The target is a RelE/ParE family toxin from a type II toxin-antitoxin system of Flavobacterium sp., possibly a single domain of it. The site is mostly helical, running from Arg12 to Phe39, with Ile7 on a strand. Every structure and binding outcome here comes from computation, not experiment.

Target sequence: MKATFRISAKAREDIDTIWRYTFENWSLNQANYYYRLLFQEINPIVSDVNCGKDIGFIKPGYRQFKVKSHLIIYRIAEDGIVEVIRVLHQMMDISNQI

Starting antibody Fv: VH: EVQLQQSGAELVKPGASVKLSCTASGFTLTYDWMHWVKQRPEQGLEWIGRIDPRNGKTKYDPKFQGKATITADTSSNTAYLQLSSLTSEDTAVYYCARSPFMSYWGQGTTLTVSS VL: DIVLTQSQKFMSTSVGDRVSVTCKASQNVEVPIAWYQQKPGQSPKALIYSMLFRQSGVPDRFTGSGSGTDFTLTISNVQSEDLAEYFCQQIGDNSYTFGGGTKLEIK

Predicted starting complex, target first:
């Protein structure tokens, strides 16, 4: 059974905020590139849900997957779907964000 | 739940100005850009501009430079669209929307400019 | 800025059909085209916000595809409640731009 995914409302806001920040500080082209990259990097997670690092010591069942300076925080829901919970800057304290 | 509540319908005369409002609930206005969009049946959707409520910085479509003024009041969690020197071309439904990708929309405000 | 053209202003289909709404950009687009649905008397609703991901609550029969200049919103197994106007949208340097819209009629 192939894993599918969904993105939480908060994770969607995280990604939009990253796009806005990149647009304001760099360029439209860089913002678009990074936006595409973040979505593209969900594909490895869907193909192999264990490819991210286990962060169960913070919250059971959660994993993180690094994309440049950001972390995709995800879990496998009871229905087998990959849930993208947050997309956080690598310098953030994950425990306060999840 | 995130909601955007817009002010009621307006009937105004040519040459006047009007100020439309968009009040956010379920989030703080400073979280994201706020946009205004104009809709006329034959011209579809036209982006007017946006404001960053954190610092008041705006960006306008060139077609609305000088016509539209977008402001925000963070204390009342409300964004505003002021339209000046109204003509019949300004008769439309006006929407506010939130986020860089306009994921959340208000219900719209009908503006009628009639002599 | 980028111009988005939806060449079909009106389309007619039947319940259960598969229909494709097209959107052509005047130049290559780096960010995936967004798609919005506007039912009669309602405000626009986001359907697809990165061509790959449906907004929460949008049925999986709505899918986005395309690249470069040619983009498509596909509605499989069309339902009567899909009666609406559909808009593509893109972010440019100076403005956000919308396609002219495609009104879908269900018979």
């Amino acid at each position: 059974m192939k894993a599918t995914f969904r993105i939480s409302a908060k994770a969607r806001e995280d990604i939009d905020t990253i796009w806005r920040y990149t647009f304001e500080n760099w360029s439209l082209n860089q913002a678009n590139y990074y936006y595409r990259l973040l979505f593209q990097e969900i594909n490895p997670i869907v193909s192999d849900v264990n490819c991210g690092k286990d962060i169960g010591f913070i919250k059971p069942g959660y994993r993180q997957f690094k994309v440049k300076s950001h972390l995709i925080i995800y879990r496998i829901a009871e229905d087998g779907i990959v849930e993208v919970i947050r997309v956080l800057h690598q310098m953030m304290d994950i425990s306060n964000q999840i | 739940e995130v909601q955007l509540q817009q002010s009621g319908a307006e009937l105004v005369k040519p040459g006047a100005s009007v100020k439309l409002s968009c009040t956010a609930s379920g989030f703080t206005l400073t979280y994201d850009w706020m946009h205004w969009v104009k809709q006329r049946p034959e011209q579809g959707l036209e982006w007017i501009g946006r404001i960053d409520p954190r610092n008041g910085k705006t960006k306008y479509d060139p077609k609305f430079q000088g016509k539209a003024t977008i402001t925000a009041d963070t204390s009342s969690n409300t964004a505003y669209l002021q339209l000046s020197s109204l003509t019949s071309e300004d008769t439309a439904v006006y929407y506010c929307a939130r986020s860089p990708f306009m994921s959340y929309w208000g219900q719209g405000t009908t503006l009628t400019v009639s002599s | 800025d980028i111009v988005l053209t939806q060449s079909q202003k009106f389309m007619s289909t039947s319940v259960g059909d598969r229909v494709s709404v097209t959107c052509k950009a005047s130049q290559n687009v780096e960010v995936p085209i967004a798609w919005y649905q506007q039912k009669p008397g309602q405000s626009p609703k986001a359907l697809i916000y990165s061509m790959l991901f449906r907004q929460s609550g949008v049925p999986d029969r709505f899918t986005g595809s395309g690249s470069g200049t040619d983009f498509t919103l596909t509605i499989s197994n069309v339902q009567s409640e899909d009666l609406a106007e559909y808009f593509c949208q893109q972010i440019g340097d100076n403005s956000y731009t919308f396609g002219g819209g495609t009104k879908l009629e269900i018979k």

Binder residues are marked HC (heavy chain) or LC (light chain) and numbered sequentially along each chain; unmarked residues are the target's. The baseline is the best design so far.

If we introduce HC phenylalanine 101 to tyrosine and LC glutamate 30 to tyrosine, we see far looser predicted binding. In the baseline, HC Phe101 in CDR-H3 lies against Asp16, Trp19 and Tyr35, and LC Glu30 in CDR-L1 forms a salt bridge with Arg36. The variant has no reliable pose, so either swap could be responsible.

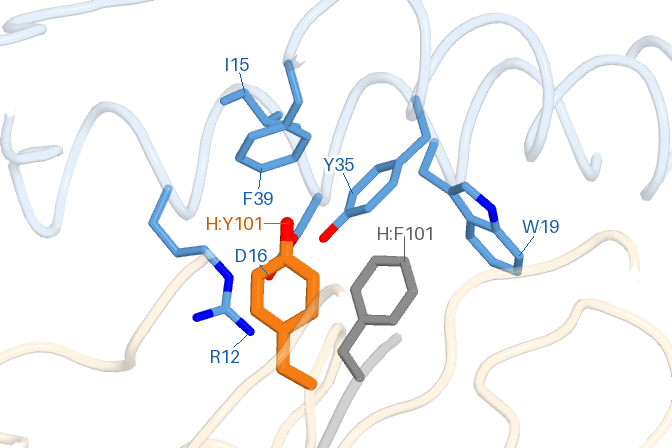
HC phenylalanine 101 to tyrosine, overlaid on the baseline pose near Asp16, Trp19 and Tyr35, with the old side chain gray, the new one orange and target residues blue. These views use one predicted model apiece and draw its polar contacts as dashes; the discussion ignores those that don't recur across predictions.

Next come HC aspartate 52 to leucine and LC proline 32 to alanine; predicted binding deteriorates sharply. HC Asp52 in CDR-H2 sits near the like-charged Glu24, and LC Pro32 grazes Arg36. Removing a repulsion might seem helpful, but no dependable pose emerges to explain the result.

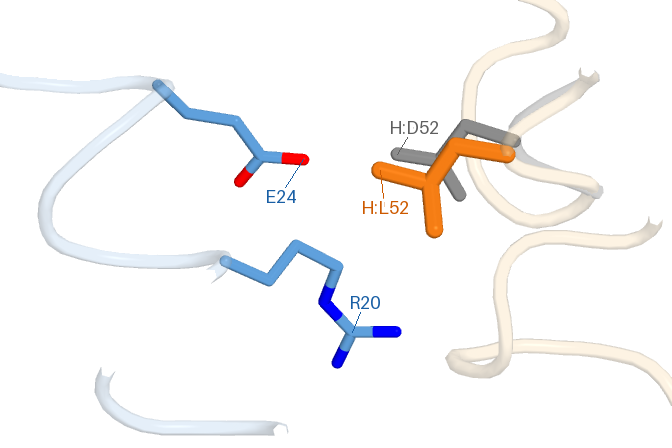
HC aspartate 52 to leucine, overlaid on the baseline pose near Arg20 and Glu24.

Swapping HC phenylalanine 101 to tyrosine and LC phenylalanine 53 to asparagine may render the binder far less potent, by prediction. LC Phe53 in CDR-L2 covers Phe5, Ile7 and Phe39, a hydrophobic patch that a small amide would probably cover poorly. The pose is again uncertain. HC Tyr101 is common to both this loss and the first, though never tested alone.

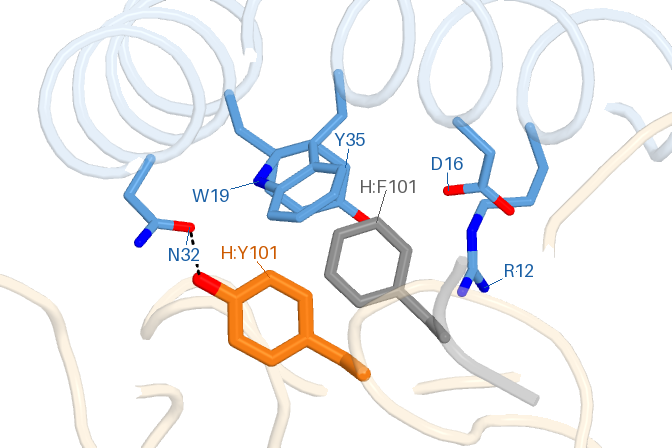
HC phenylalanine 101 to tyrosine near Asp16, Trp19 and Tyr35.

For HC arginine 50 to tyrosine with LC isoleucine 91 to glutamine, the computed verdict is a large loss. HC Arg50 only brushes Phe23, while LC Ile91 in CDR-L3 rests on Trp19. A polar amide may suit that ring poorly, but there is no trustworthy pose to check.

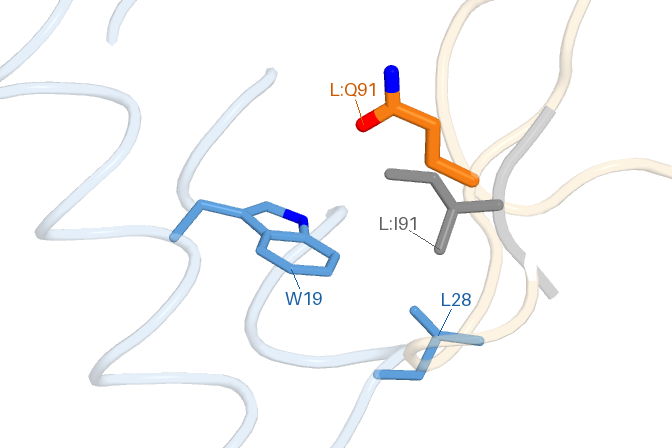
LC isoleucine 91 to glutamine, overlaid on the baseline pose near Trp19 and Leu28.

With HC arginine 54 to tyrosine and LC tyrosine 49 to aspartate, we see roughly steady predicted binding. HC position 54 sheds both a salt bridge to Glu24 and a repulsion from Arg20, which may offset each other. LC framework position 49 trades packing against Arg12 for a hydrogen bond to Tyr35. The starting design remains the baseline.

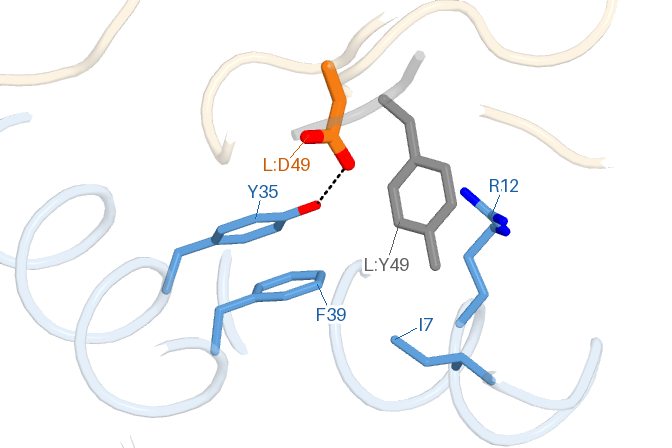
LC tyrosine 49 to aspartate near Arg12 and Tyr35.

The next round pairs HC phenylalanine 101 to leucine with LC isoleucine 91 to methionine; predicted binding falls steeply. Both original residues touch Trp19, and the variant cannot be placed with confidence. Hydrophobicity alone seems insufficient there, so shape probably matters.

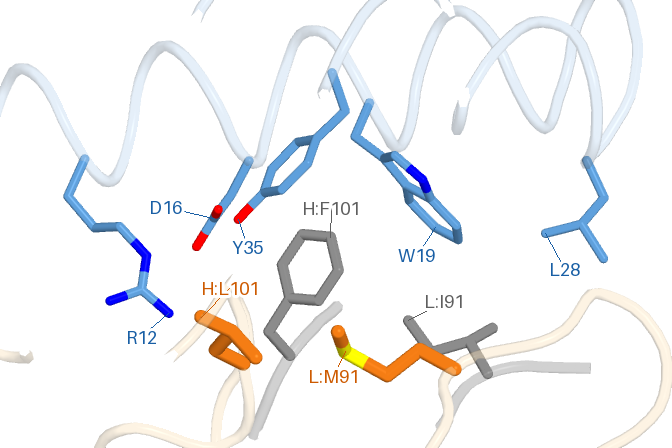
HC phenylalanine 101 to leucine and LC isoleucine 91 to methionine, overlaid on the baseline pose near Trp19, Leu28 and Tyr35.

Swapping LC proline 32 to valine and LC isoleucine 91 to valine is predicted to make the binder more potent. Where proline grazed Arg36, LC Val32 nestles against Asn32, Tyr35 and Arg36. LC Val91 keeps Trp19 and adds Leu28. The backbones of LC Glu30 and LC Val31 gain hydrogen bonds to Asn32 and Arg36, respectively, although two packing contacts elsewhere lapse. CDR-L1 appears to seat better on the helix, and both valines are carried forward.

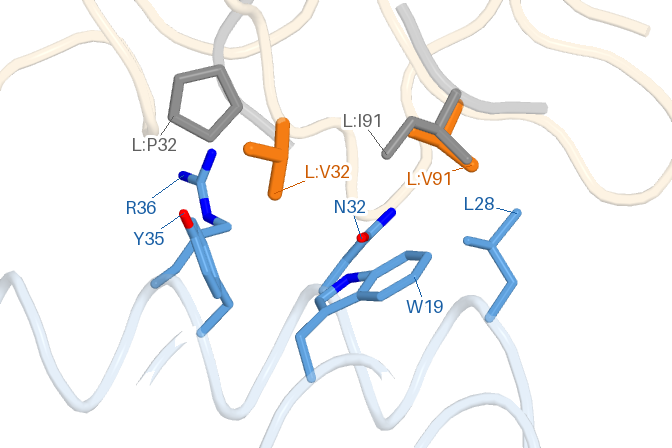
LC proline 32 to valine and LC isoleucine 91 to valine near Trp19, Leu28, Asn32, Tyr35 and Arg36.

For LC glutamate 30 to asparagine with LC phenylalanine 53 to tyrosine, the computed verdict is about neutral. LC Asn30 gives up the Arg36 salt bridge but hydrogen-bonds to the Asn29 backbone. LC Tyr53 keeps Phe5 and Phe39 and bonds to the latter's backbone. These changes may cancel, and neither swap is kept in this round.

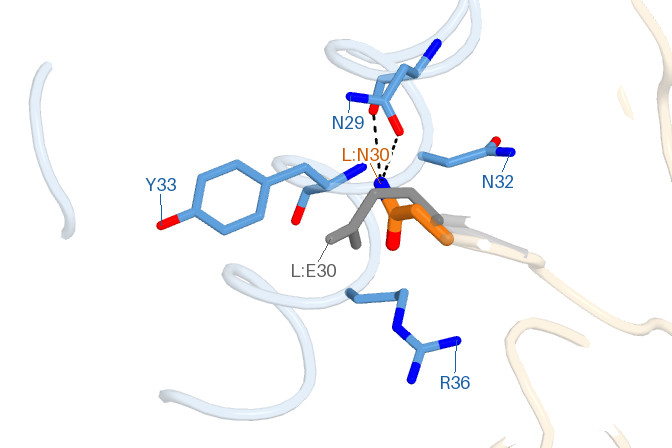
LC glutamate 30 to asparagine near Asn29, Asn32, Tyr33 and Arg36.

If we introduce LC tyrosine 49 to isoleucine and LC glutamine 55 to tyrosine, we see tighter predicted binding. LC position 49 shifts its contact from Arg12 to Tyr35, where a branched hydrophobe may fit well. LC position 55 only skims Arg12 before and after, and LC Val31 loses its bond to Arg36, so the contacts explain the gain only partly. Both swaps enter the baseline.

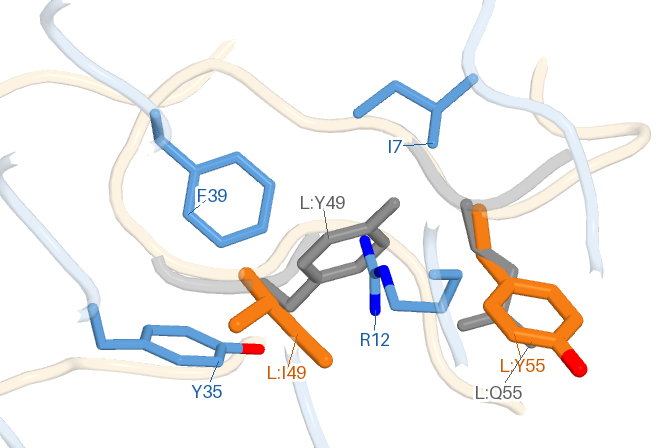
LC tyrosine 49 to isoleucine and LC glutamine 55 to tyrosine near Arg12, Tyr35 and Phe39.

Then come two reversions, LC isoleucine 49 to tyrosine and LC valine 91 to isoleucine; predicted binding deteriorates. LC Tyr49 touches Arg12 as well as Tyr35, and LC Ile91 retains Trp19 and Leu28. No partner is lost, so the extra bulk may simply fit less well at one or both positions.

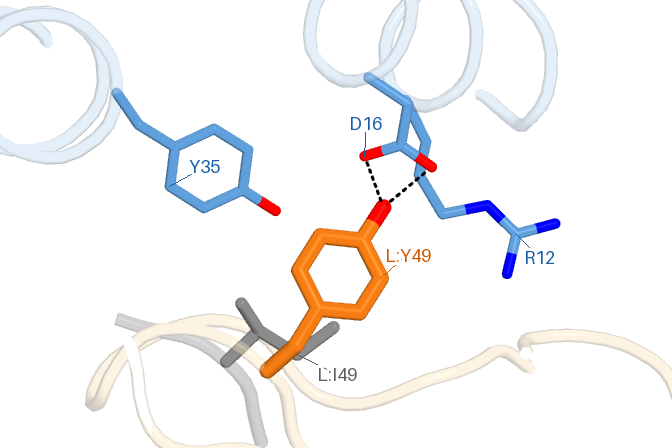
LC isoleucine 49 to tyrosine near Arg12, Asp16 and Tyr35.

Repeating LC glutamate 30 to asparagine and LC phenylalanine 53 to tyrosine on the current baseline is predicted to increase potency. This time LC Asn30 replaces the Arg36 salt bridge with a hydrogen bond while also bonding to the Asn29 backbone. LC Tyr53 adds Arg12 to Ile7 and Phe39, and LC Val31 regains its bond to Arg36. Both swaps are kept. Their value seems to depend on the intervening changes at LC positions 49 and 55.

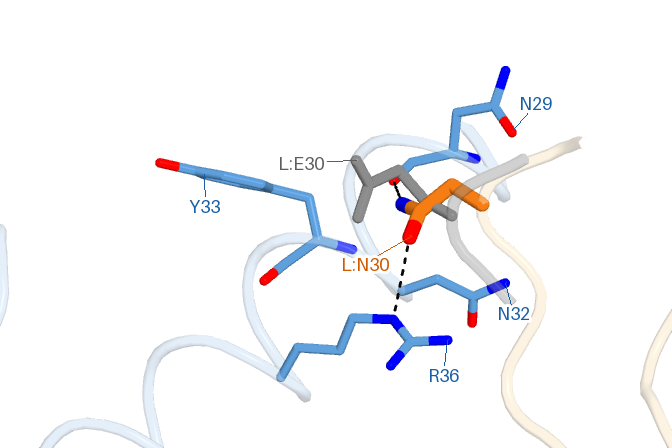
LC glutamate 30 to asparagine near Asn29, Asn32, Tyr33 and Arg36.

For HC serine 99 to lysine with LC methionine 51 to valine, the computed verdict is a large loss. HC Ser99 grazes Asp16, and lysine only skims Glu13 and Asp16, forming no salt bridge. LC position 51 makes no lasting contact either way, but neighboring LC Leu52 leaves Tyr35, Arg36 and Phe39. A rearranged CDR-L2 may be the cost, despite new contacts nearby.

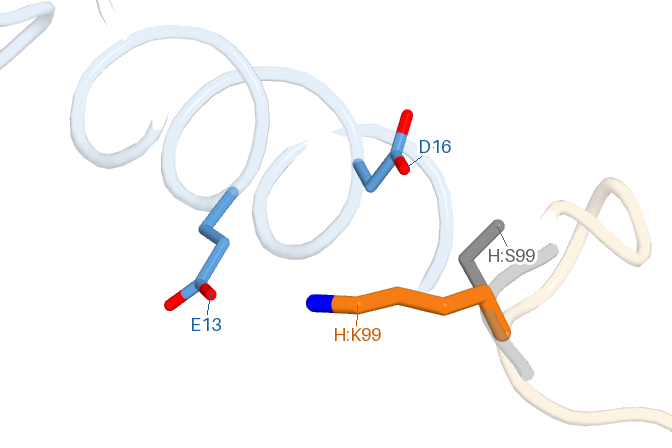
HC serine 99 to lysine near Glu13 and Asp16.

With HC tyrosine 31 to serine and LC isoleucine 33 to valine, we see about the same predicted binding. HC position 31 in CDR-H1 loses its backbone hydrogen bond to Arg20, and LC position 33 stays off the target. That bond seems dispensable, and the baseline stands.

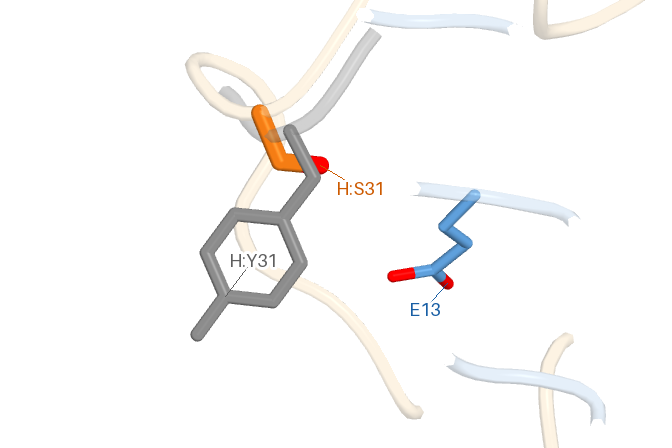
HC tyrosine 31 to serine, with Glu13 drawn.

Next are LC valine 31 to alanine and LC valine 32 to proline; predicted binding weakens. Proline still meets Asn32 and Tyr35, but LC Ala31 lacks the backbone bond to Arg36. LC Asn30 loses its previous hydrogen bonds, forming a backbone bond to Arg36 instead. The valines probably help hold the loop in its bonding shape.

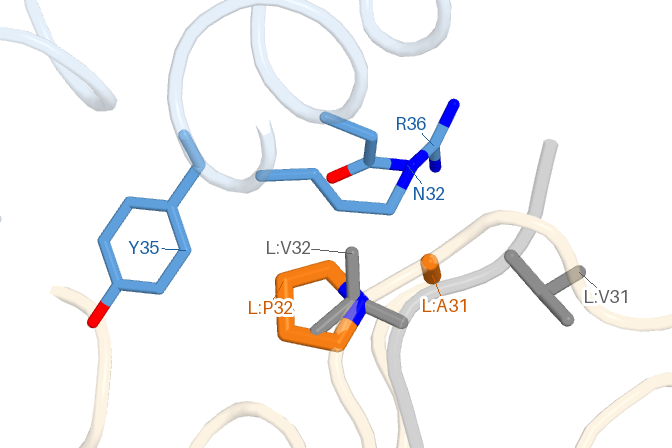
LC valine 31 to alanine and LC valine 32 to proline near Asn32, Tyr35 and Arg36.

Swapping LC leucine 52 to aspartate and LC aspartate 93 to glycine is predicted to leave the binder far less potent. LC Leu52 lies against Tyr35, Arg36 and Phe39, whereas aspartate holds none of them, plausibly because charge suits this largely aromatic patch poorly. LC position 93 stays peripheral. HC Trp33 also loses Glu24, and LC Tyr55 loses a hydrogen bond to Arg12.

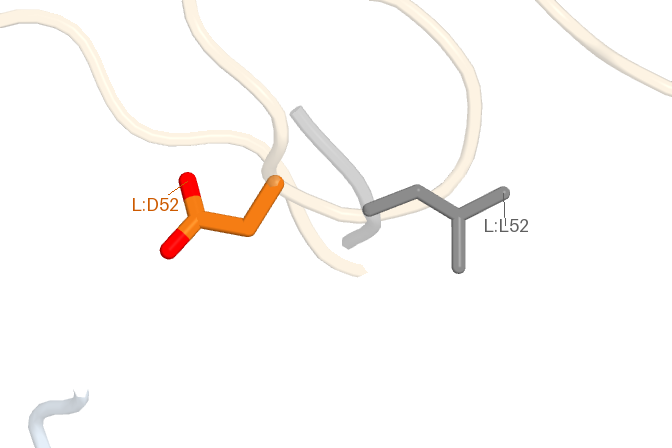
LC leucine 52 to aspartate, with the old binder overlaid on the new pose and no target residue close enough to draw.

For HC aspartate 52 to glutamate with LC glycine 92 to arginine, the computed verdict is a large loss. Glutamate keeps a negative charge near Glu24, and arginine adds bulk where glycine just reaches Phe23 and Leu28. Repulsion or crowding is possible, but no credible pose shows which.

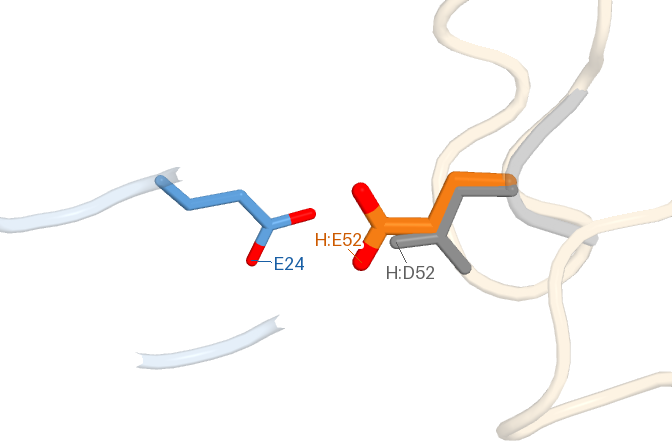
HC aspartate 52 to glutamate, overlaid on the baseline pose near Glu24.

If we introduce HC proline 100 to aspartate and HC serine 103 to isoleucine, we see far looser predicted binding. HC Asp100 keeps Trp19 and gains a salt bridge to Arg20, but loses proline's contact with Asp16. HC position 103 moves from brushing Asp16 to brushing Arg12, and HC Trp33 loses its bond to Glu24. Proline's rigidity may matter more than the new ion pair.

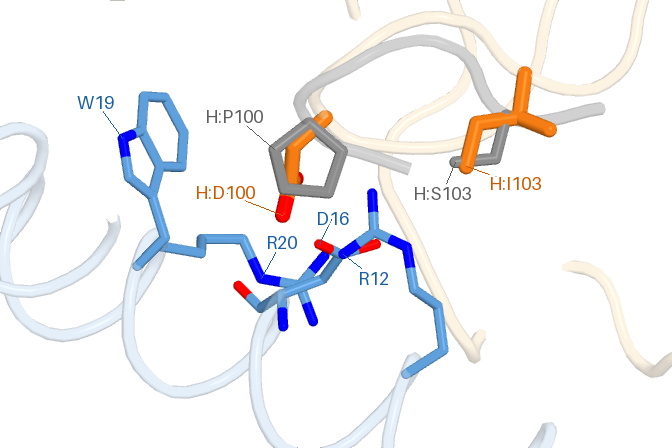
HC proline 100 to aspartate and HC serine 103 to isoleucine near Arg12, Asp16, Trp19 and Arg20.

The best design is the round 11 baseline, predicted to bind far better than the start and with a confidently modelled interface. It carries LC Asn30, Val32, Ile49, Tyr53, Tyr55 and Val91, with the heavy chain unchanged.

Final sequence: VH: EVQLQQSGAELVKPGASVKLSCTASGFTLTYDWMHWVKQRPEQGLEWIGRIDPRNGKTKYDPKFQGKATITADTSSNTAYLQLSSLTSEDTAVYYCARSPFMSYWGQGTTLTVSS VL: DIVLTQSQKFMSTSVGDRVSVTCKASQNVNVVIAWYQQKPGQSPKALIISMLYRYSGVPDRFTGSGSGTDFTLTISNVQSEDLAEYFCQQVGDNSYTFGGGTKLEIK

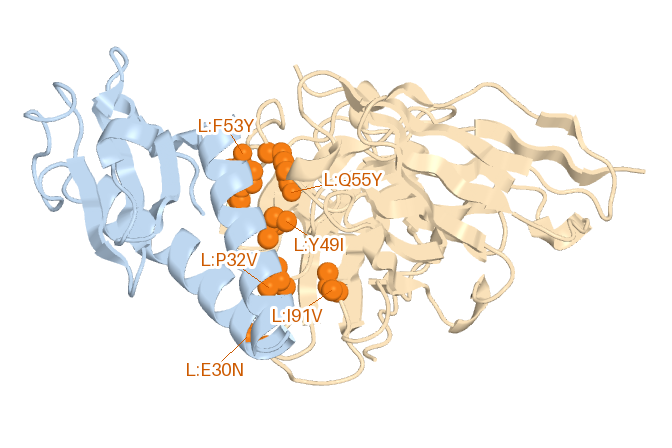
The final complex, with the target pale blue, the binder pale orange and changed side chains as orange spheres.

The predictions favor a binder that surrounds Trp19 with rings and compact hydrophobes: HC Trp33, HC Pro100, HC Phe101 and LC Val91. HC Asp32 pairs with Arg20, and HC Trp33 hydrogen-bonds to Glu24. Around Tyr35 and Phe39, they favor branched hydrophobes at LC positions 32, 49 and 52, with LC Tyr53 reaching Ile7 and LC Tyr55 bonding to Arg12. Asn29, Asn32 and Arg36 take hydrogen bonds from a neutral LC Asn30, helped at Arg36 by the LC Val31 backbone.

They disfavor replacing HC Phe101, HC Pro100 or HC Asp52, enlarging LC position 91, restoring LC Pro32, and putting small polar residues at LC positions 52 and 53. Every swap was made in a pair, so these single-position preferences remain inferences.